Nanobody design against a Terrabacteria glyoxalase

The target was a glyoxalase from the Terrabacteria group, and the sequence used may represent one domain of the protein. The site consisted mostly of loops, around target residues 64–69, 92–97 and 112–113, bordered by helical residues such as Q22 and A91 and strand residues such as R110 and D111. All structures and binding outcomes described here were computed, and none was measured in a laboratory.

Target sequence: MHRPRIQHVSIPRPPGPASADQARAFFTGVLGLPEKPVPASIASLDLVWFDVGDGTELHLFSEEPRDDSSGRHLCLEVDELDAVRARLVEAGYAPWDTTPIHNRPRFFCRDPFGNTIEYTTILGSYV

Starting nanobody (VHH, 113 residues): DVQLQASGGGSVQAGGSLRLSCVASQNISSNVQWGWYRQVPGSQRERVALINGVFSTYAGSVEGRFTISRDNAKNSIYLQMNNLKPEDSAVYYCRAQTKDSYWGQGTQVTVSS

This is the structural model for those sequences.
């Protein structure tokens, strides 16, 4: 029996085409994630999907905005952490640092919709 | 401690316009995420608009009618509300957020038909 794998993560964006365009501008334009087609059977659900590699997807589902003060987040492993930070700053975002983890440099930043995303590069074992 | 003061609420007929203002008592980082929220008694607080960097996002119910803007020199944000509807009636709150969160006092908006 194979271990289960994360196939996708779903995070919210406000309903409508304007936020869908903003999701594309951010996830494709700033982060470089290719967009994936949404299946026709659920196209009416106002979704935008992105490829995050190795068959894993990021789904931006439509939900009226709520207070999002929770610590919930996803983490993206990236090859060039400092370059990603620089692109986010150039796009007007405010990355922040937190407690270091050995061999896992990292920072957090919000997307256009206020979702929290962690970015890391894995340099080796954290022990 | 940072205080946020919201103002500009009032009564208006449907189809009218209002402009809300929110000012911080101290200079806060230009990299702060700002938002406007609204609440009708007995309901959950609803996020209306968010400005983060150069990106602004809106709730579907206000898209195309409301505009959030920021003036960093004045430590202020604004919400321009056009074509107001009775369902826009609520107490409106501003929020400034980095790692920590700061909330303003509410300002009442009442839209009559």
């Amino acid at each position: 029996m194979h271990r289960p794998r994360i196939q996708h993560v779903s995070i919210p964006r406000p309903p409508g085409p304007a936020s869908a365009d903003q999701a594309r501008a951010f996830f494709t334009g700033v982060l470089g994630l290719p967009e994936k087609p949404v299946p026709a059977s659920i196209a009416s659900l106002d979704l935008v999907w992105f490829d995050v590699g190795d068959g894993t997807e990021l789904h931006l589902f439509s939900e009226e905005p709520r207070d999002d003060s929770s610590g919930r987040h996803l983490c993206l492993e990236v090859d060039e952490l400092d370059a990603v930070r620089a692109r986010l700053v150039e796009a007007g975002y405010a990355p922040w640092d937190t407690t270091p983890i050995h061999n896992r440099p990292r920072f957090f930043c919000r997307d256009p919709f206020g979702n929290t995303i962690e970015y890391t590069t894995i340099l080796g074992s954290y022990v | 401690d940072v205080q946020l003061q919201a103002s500009g609420g009032g009564s208006v007929q449907a189809g009218g316009s209002l402009r809300l203002s929110c000012v911080a008592s101290q200079n806060i980082s230009s990299n702060v995420q700002w938002g406007w929220y609204r609440q009708v008694p007995g309901s959950q607080r609803e996020r209306v608009a968010l400005i983060n960097g150069v990106f602004s996002t809106y709730a579907g119910s206000v898209e195309g009618r409301f505009t959030i803007s920021r003036d960093n020199a004045k430590n202020s944000i604004y919400l321009q509300m056009n074509n107001l509807k009775p369902e826009d009636s609520a107490v409106y709150y501003c929020r400034a957020q980095t790692k920590d969160s700061y909330w303003g006092q509410g300002t009442q908006v009442t839209v009559s038909s």

Residues were numbered sequentially along each chain, without an antibody numbering scheme. In the starting model, the binder's CDR1 reached target A94, CDR2 lay across target Q22, Y93 and F113, and CDR3 met target D67 and R110. Framework residues added contacts around target P65–D67. Each step mutated the running best, initially this starting design, and was compared with it.

Step 1. The binder received T57->S in CDR2 and R95->Y in CDR3. T57 had packed against target F113, and R95 had formed a salt bridge with target D67. The pair was predicted to be damaging and was dropped. The variant could not be placed reliably on the target. Serine lacks threonine's methyl group and tyrosine cannot supply arginine's charge, so either loss could have mattered.

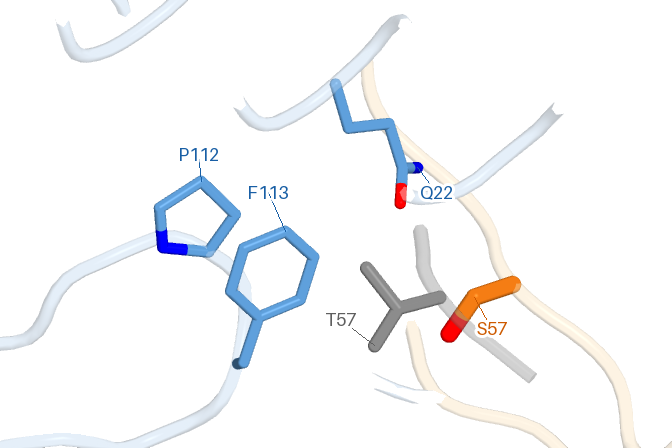
T57->S near target Q22, P112 and F113, with the old side chain gray, the new one orange and target residues blue, as in the other close-ups. These views use one predicted model apiece and draw its polar contacts as dashes; the text counts only contacts that most of the models share.

Step 2. T57->V was combined with Q97->E in CDR3. The threonine had rested on target F113 and the glutamine on target R110. Together they were predicted to diminish binding, and the starting design stayed. Again no dependable binding position emerged. Valine keeps threonine's branched shape but lacks its hydroxyl, while glutamate adds a charge; their effects could not be separated here.

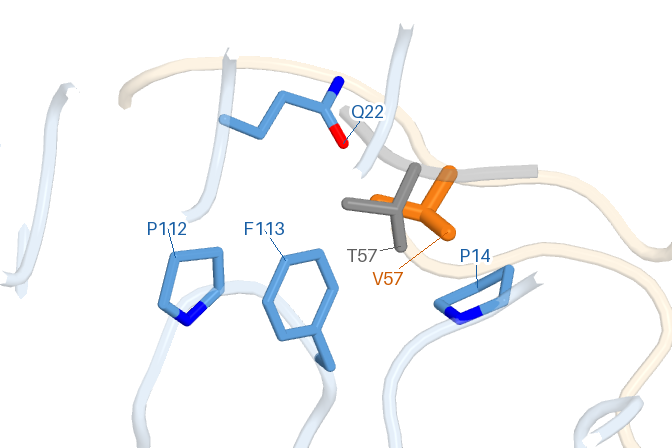
T57->V with target P14, Q22, P112 and F113.

Step 3. T57->L was made alone, at the same contact with target F113. It was predicted to be damaging and was not kept. The model of the complex was too uncertain to assign contacts. Leucine is larger and wholly nonpolar, yet the smaller serine and similarly sized valine had fared poorly too, albeit alongside other mutations. The position may have needed threonine's particular combination of compact shape, methyl and hydroxyl.

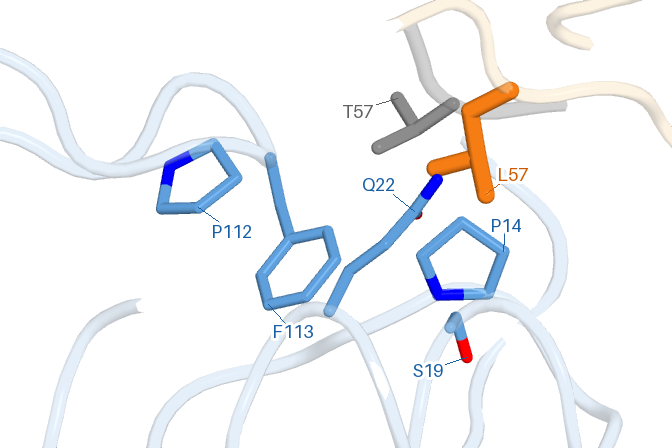
T57->L with target P14, S19, Q22, P112 and F113.

Step 4. V32->A shortened a CDR1 residue that had made no consistent contact with the target. The mutation was predicted to be advantageous, and the variant became the running best. A32 only grazed target A94, too little to explain the gain. A smaller side chain may have let the loop settle more comfortably.

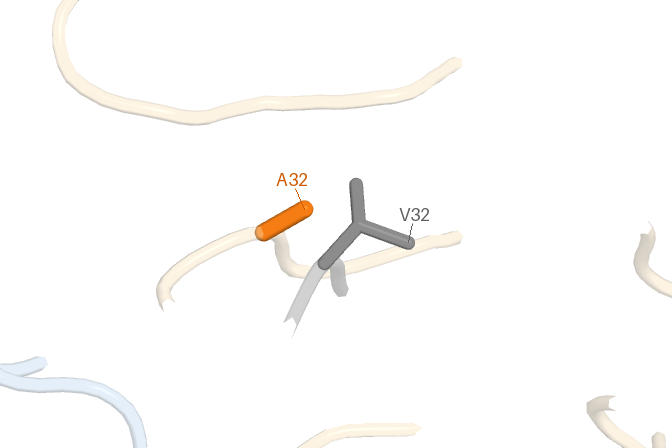
V32->A, with no target residue near enough to be drawn.

Step 5. CDR2 received G53->A, V54->P and S56->T. G53 had lain lightly against target A91, G92 and Y93. The V54 backbone had hydrogen-bonded to the backbone of target A91, and the S56 backbone to target Q22. The set was predicted to diminish binding greatly and was discarded. No reliable complex was obtained. Alanine and proline both restrict backbone geometry, and proline has no amide hydrogen to donate, so the loop may have lost its fit. No single mutation could be blamed.

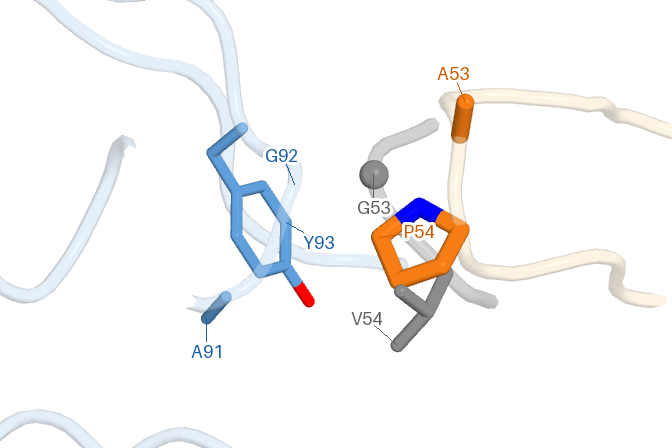
G53->A and V54->P with target A91, G92 and Y93.

Step 6. N31->R and Q33->M in CDR1 were joined by V54->K in CDR2. N31 had packed on target A94, Q33 had brushed target R110, D111 and G114, and V54 had made its backbone bond with target A91. Binding was predicted to be strongly boosted, and all three were carried forward. R31 lay along target V89, G92, Y93 and A94 and hydrogen-bonded to the V89 backbone. M33 packed against target R110 and G114, whereas K54 only skimmed target A91 and Y93. Arginine's reach and hydrogen-bond donors plausibly suited a loop with exposed backbone, and flexible methionine could fit against the nonpolar part of the target's arginine. The gain nevertheless belonged to the three together.

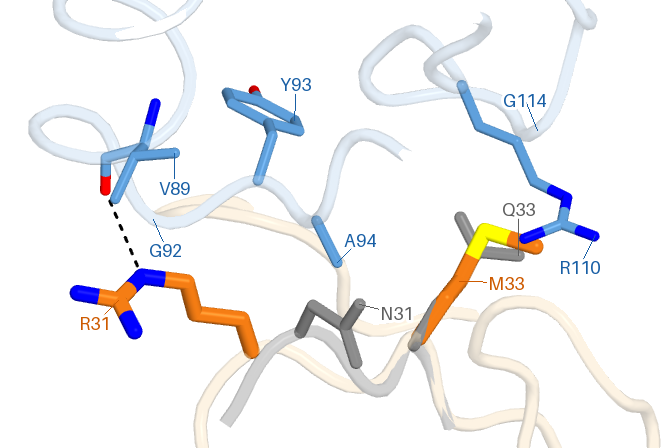
N31->R and Q33->M with target V89, G92, Y93, A94, R110 and G114, with the old binder superimposed on the new pose.

Step 7. S56->A in CDR2 was paired with T98->N in CDR3. Both old residues had used their backbones for hydrogen bonds, S56 to target Q22 and T98 to target R110. The pair was predicted to be tolerated, with no clear gain, so the running best stood. A56 and N98 kept the same bonds, probably because main-chain contacts depend little on the side chain as long as the loop keeps its shape.

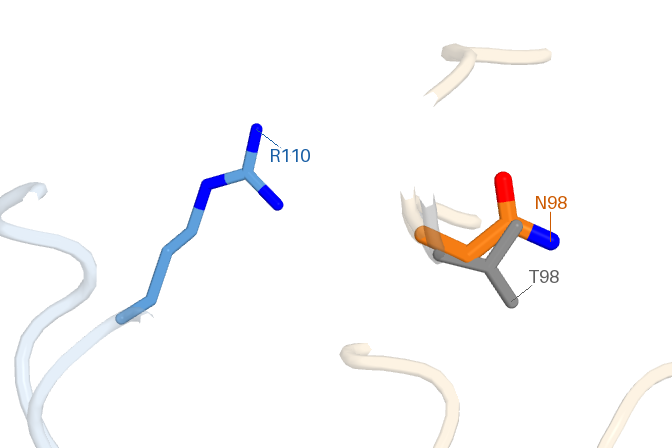
T98->N beside target R110.

Step 8. The mutations were R31->F in CDR1 and K99->H in CDR3. R31 had covered target V89 and G92–A94 and bonded to the V89 backbone, while K99 had leaned on target W96. This variant was predicted to be severely damaging and was set aside. F31 made no lasting target contact. H99 still packed on target W96 and added a hydrogen bond to it, and binder F55 gained contact with target Y93. The lost R31 contacts were the likelier cause, since a rigid ring without donors cannot imitate arginine, although H99 was not tested separately.

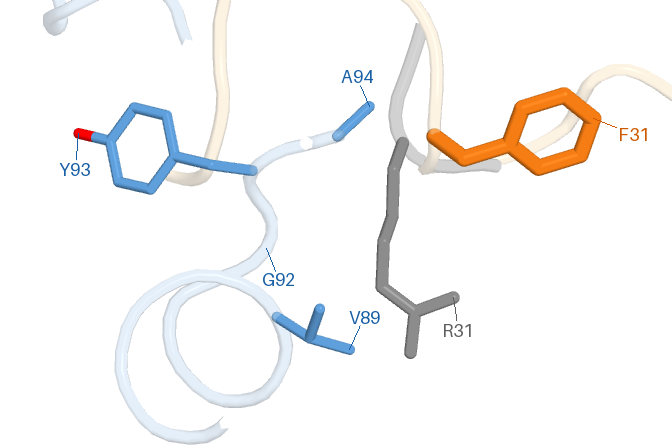
R31->F with target V89, G92, Y93 and A94.

Step 9. Q97->E was made by itself, where the glutamine had packed against target R110. It was predicted to be tolerated, leaving binding about level, and was not adopted. E97 formed a salt bridge with target R110, and binder W103 picked up contact with target D67. Binder R31 switched its hydrogen bond from the backbone of target V89 to that of Y93, and binder T98 lost its backbone bond to target R110. The new charge pair may simply have offset that loss.

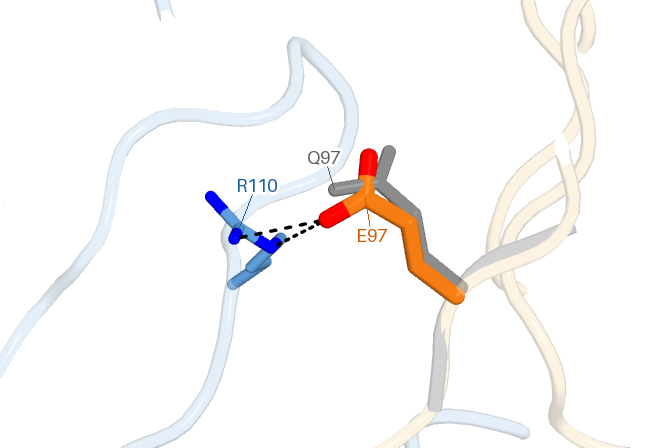
Q97->E beside target R110.

Step 10. L50->F and N52->R enlarged two CDR2 residues. L50 had packed on target F113. N52 had sat against target Y93 and P112 and hydrogen-bonded to the backbone of target D111. A large drop in binding was predicted, and neither mutation was retained. The binder's placement became uncertain. Added bulk may have crowded this part of the interface, and arginine would be unlikely to reproduce asparagine's short-range bond.

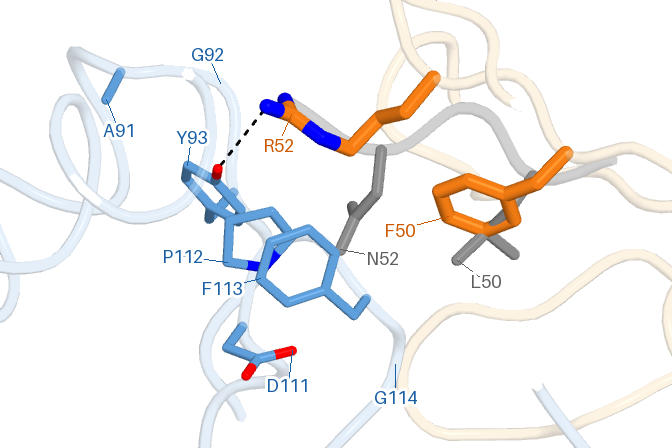
N52->R and L50->F with target A91–Y93 and D111–G114.

Step 11. S56->A and Q97->E were applied together. S56 had bonded through its backbone to target Q22, and Q97 had rested against target R110. The combination was predicted to boost binding and became the running best. A56 preserved the backbone bond, and E97 made the salt bridge with target R110. As in step 9, binder R31 moved its bond from target V89 to Y93, and binder T98 lost its bond. Binder R95 now lay near target R110, a like-charge pairing that E97 may have softened. Neither mutation had brought a gain in steps 7 and 9, and the contacts did not explain why they helped jointly.

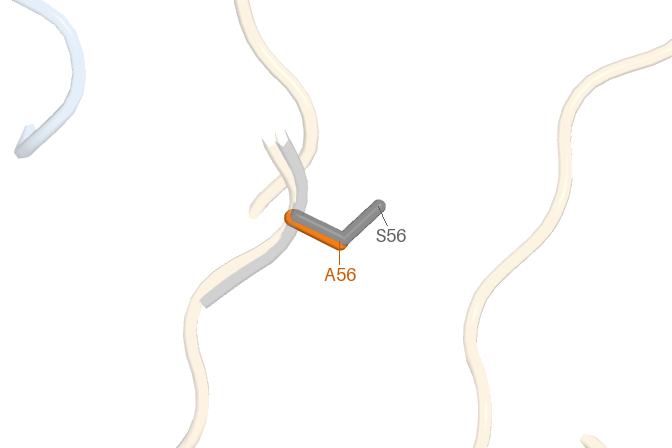
S56->A, with no target residue within drawing range.

Step 12. N52->A, K54->V and A59->R were introduced in CDR2. N52 had contacted target Y93 and P112 and bonded to the D111 backbone. K54 had packed on target A91, and A59 on target P65. The trio was predicted to be highly damaging and was dropped. A52 retained only target P112, and V54 scarcely reached target A91. R59 packed on target E64 and P65 and bonded to the P65 backbone, while binder R31 shifted its bond back from target Y93 to V89. The additions at the edge apparently could not make up for the losses, of which the N52 hydrogen bond was a plausible but unisolated contributor.

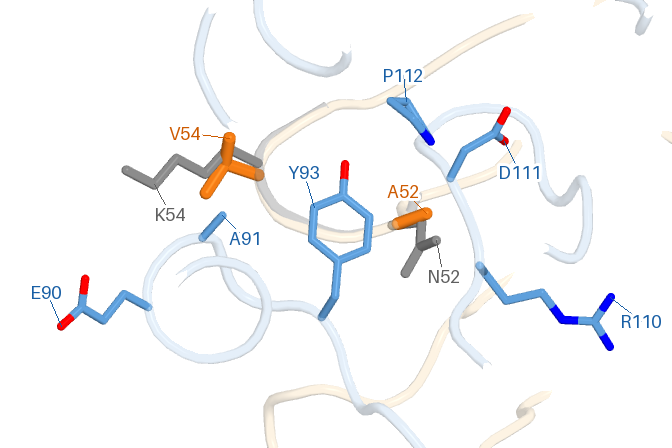
N52->A and K54->V with target E90, A91, Y93, R110, D111 and P112.

Step 13. The binder received L50->G, N52->H and R95->L. L50 had lain against target F113, N52 had held its contacts with target Y93, D111 and P112, and R95 had sat close to the like-charged target R110. These mutations were predicted to diminish binding sharply, so the running best was unchanged. No trustworthy arrangement of the complex was found. Any relief of charge repulsion was presumably outweighed, as glycine removed a hydrophobic side chain and histidine altered the shape of a hydrogen-bonding one.

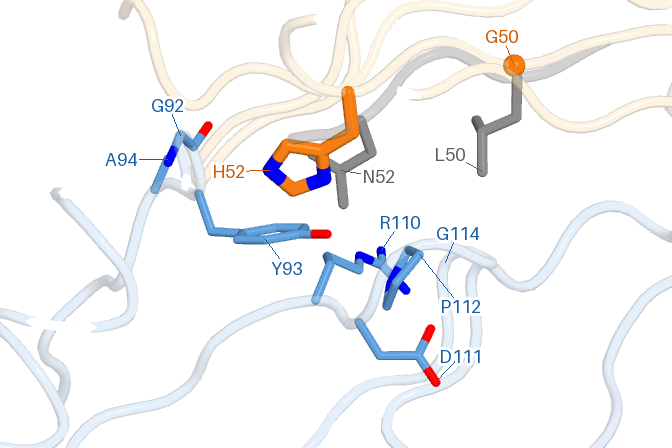
N52->H and L50->G with target G92–A94, R110–P112 and G114, with the variant superimposed on the earlier design's pose.

Step 14. S30->P changed a CDR1 residue with no persistent target contact. It was predicted to be tolerated but offered no advantage, and S30 stayed. P30 also remained clear of the target, suggesting that the loop could accept proline there without disturbing the interface.

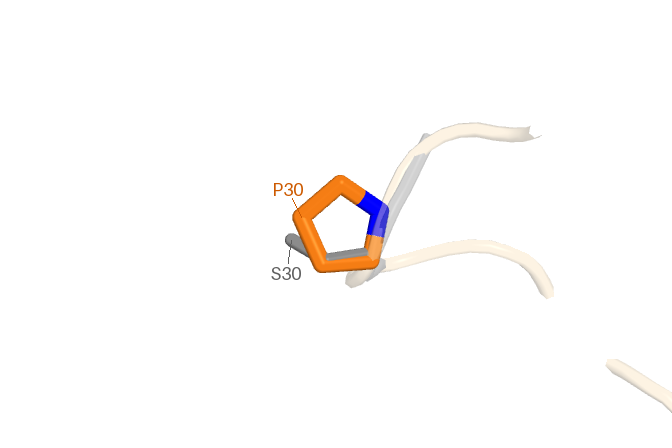
S30->P, with no target residue close enough to appear.

Step 15. R31->F was paired with L50->Q. R31 had stretched over target V89 and G92–A94, bonding to the Y93 backbone, and L50 had packed against target F113. The pair was predicted to be very damaging and was discarded. The model gave no dependable placement. Phenylalanine removed the donors at 31, and glutamine put a polar amide where leucine had met an aromatic ring. Either or both could have been responsible.

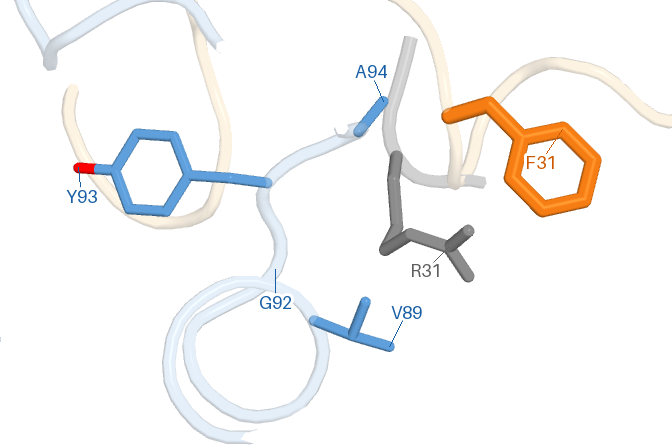
R31->F with target V89, G92, Y93 and A94.

Step 16. S30->P was combined with G53->A. S30 had been free of regular target contacts, and G53 had lightly touched target A91, G92 and Y93. Binding was predicted to diminish steeply, and the variant was not kept. P30 stayed clear of the target, while A53 packed on target G92. Binder R31 lost target G92 and its bond to Y93, and binder N52 lost its packing on target Y93. New hydrogen bonds linked binder N52, R45 and R47 to the backbones of target G92, D67 and P65, respectively, without rescuing the result. Because S30->P alone had been tolerated, G53->A was the likely cause, its methyl group perhaps displacing a closely fitted loop.

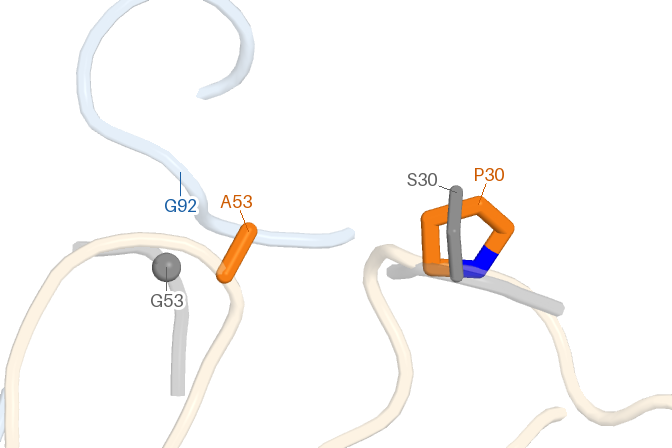
G53->A and S30->P with target G92, with the old binder superimposed on the new pose.

The best design overall came from step 11 and carried N31->R, V32->A, Q33->M, V54->K, S56->A and Q97->E. It was predicted to bind far better than the starting design, and its interface was modelled with confidence.

Final sequence: DVQLQASGGGSVQAGGSLRLSCVASQNISSRAMWGWYRQVPGSQRERVALINGKFATYAGSVEGRFTISRDNAKNSIYLQMNNLKPEDSAVYYCRAETKDSYWGQGTQVTVSS

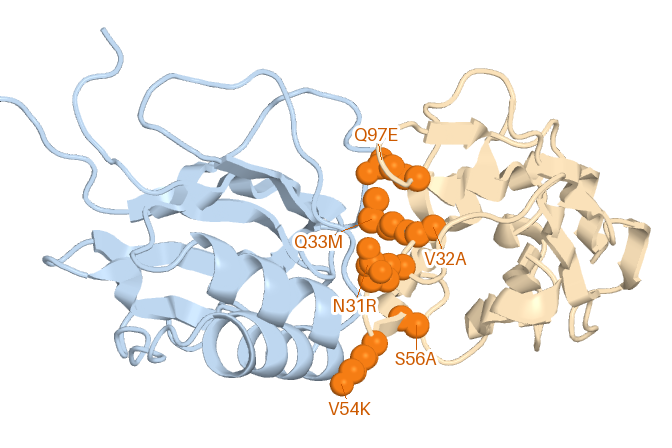
The whole final complex, with the target pale blue, the binder pale orange and side chains that differ from the start shown as orange spheres.

The predictions favored a closely fitted CDR2 against target Y93 and D111–F113. On the binder, this meant a medium-sized hydrophobic leucine at 50, a short hydrogen-bonding asparagine at 52, glycine at 53 and threonine at 57. In CDR1 they favored a long hydrogen-bond donor, arginine, at 31 along target V89–A94, a small residue at 32, and flexible methionine at 33 against target R110 and G114. Lysine at 54, beside target A91, arrived with R31 and M33, so their individual shares remained unknown.

An acidic residue at binder position 97 complemented target R110, but was predicted to help only together with alanine at 56. Binder F55 against target Q22, A25 and P112, K99 against target W96, and Y37, R47 and W103 around target P65, D67 and F113 filled out the modelled interface, though their side-chain needs were largely untested. The predictions argued against phenylalanine at 31, a side chain at 53, and the replacements tried at 50, 52 and 57, with the caveat that most came in combinations. They favored preserving the fit around target Y93 and F113 over collecting extra hydrogen bonds at the edges.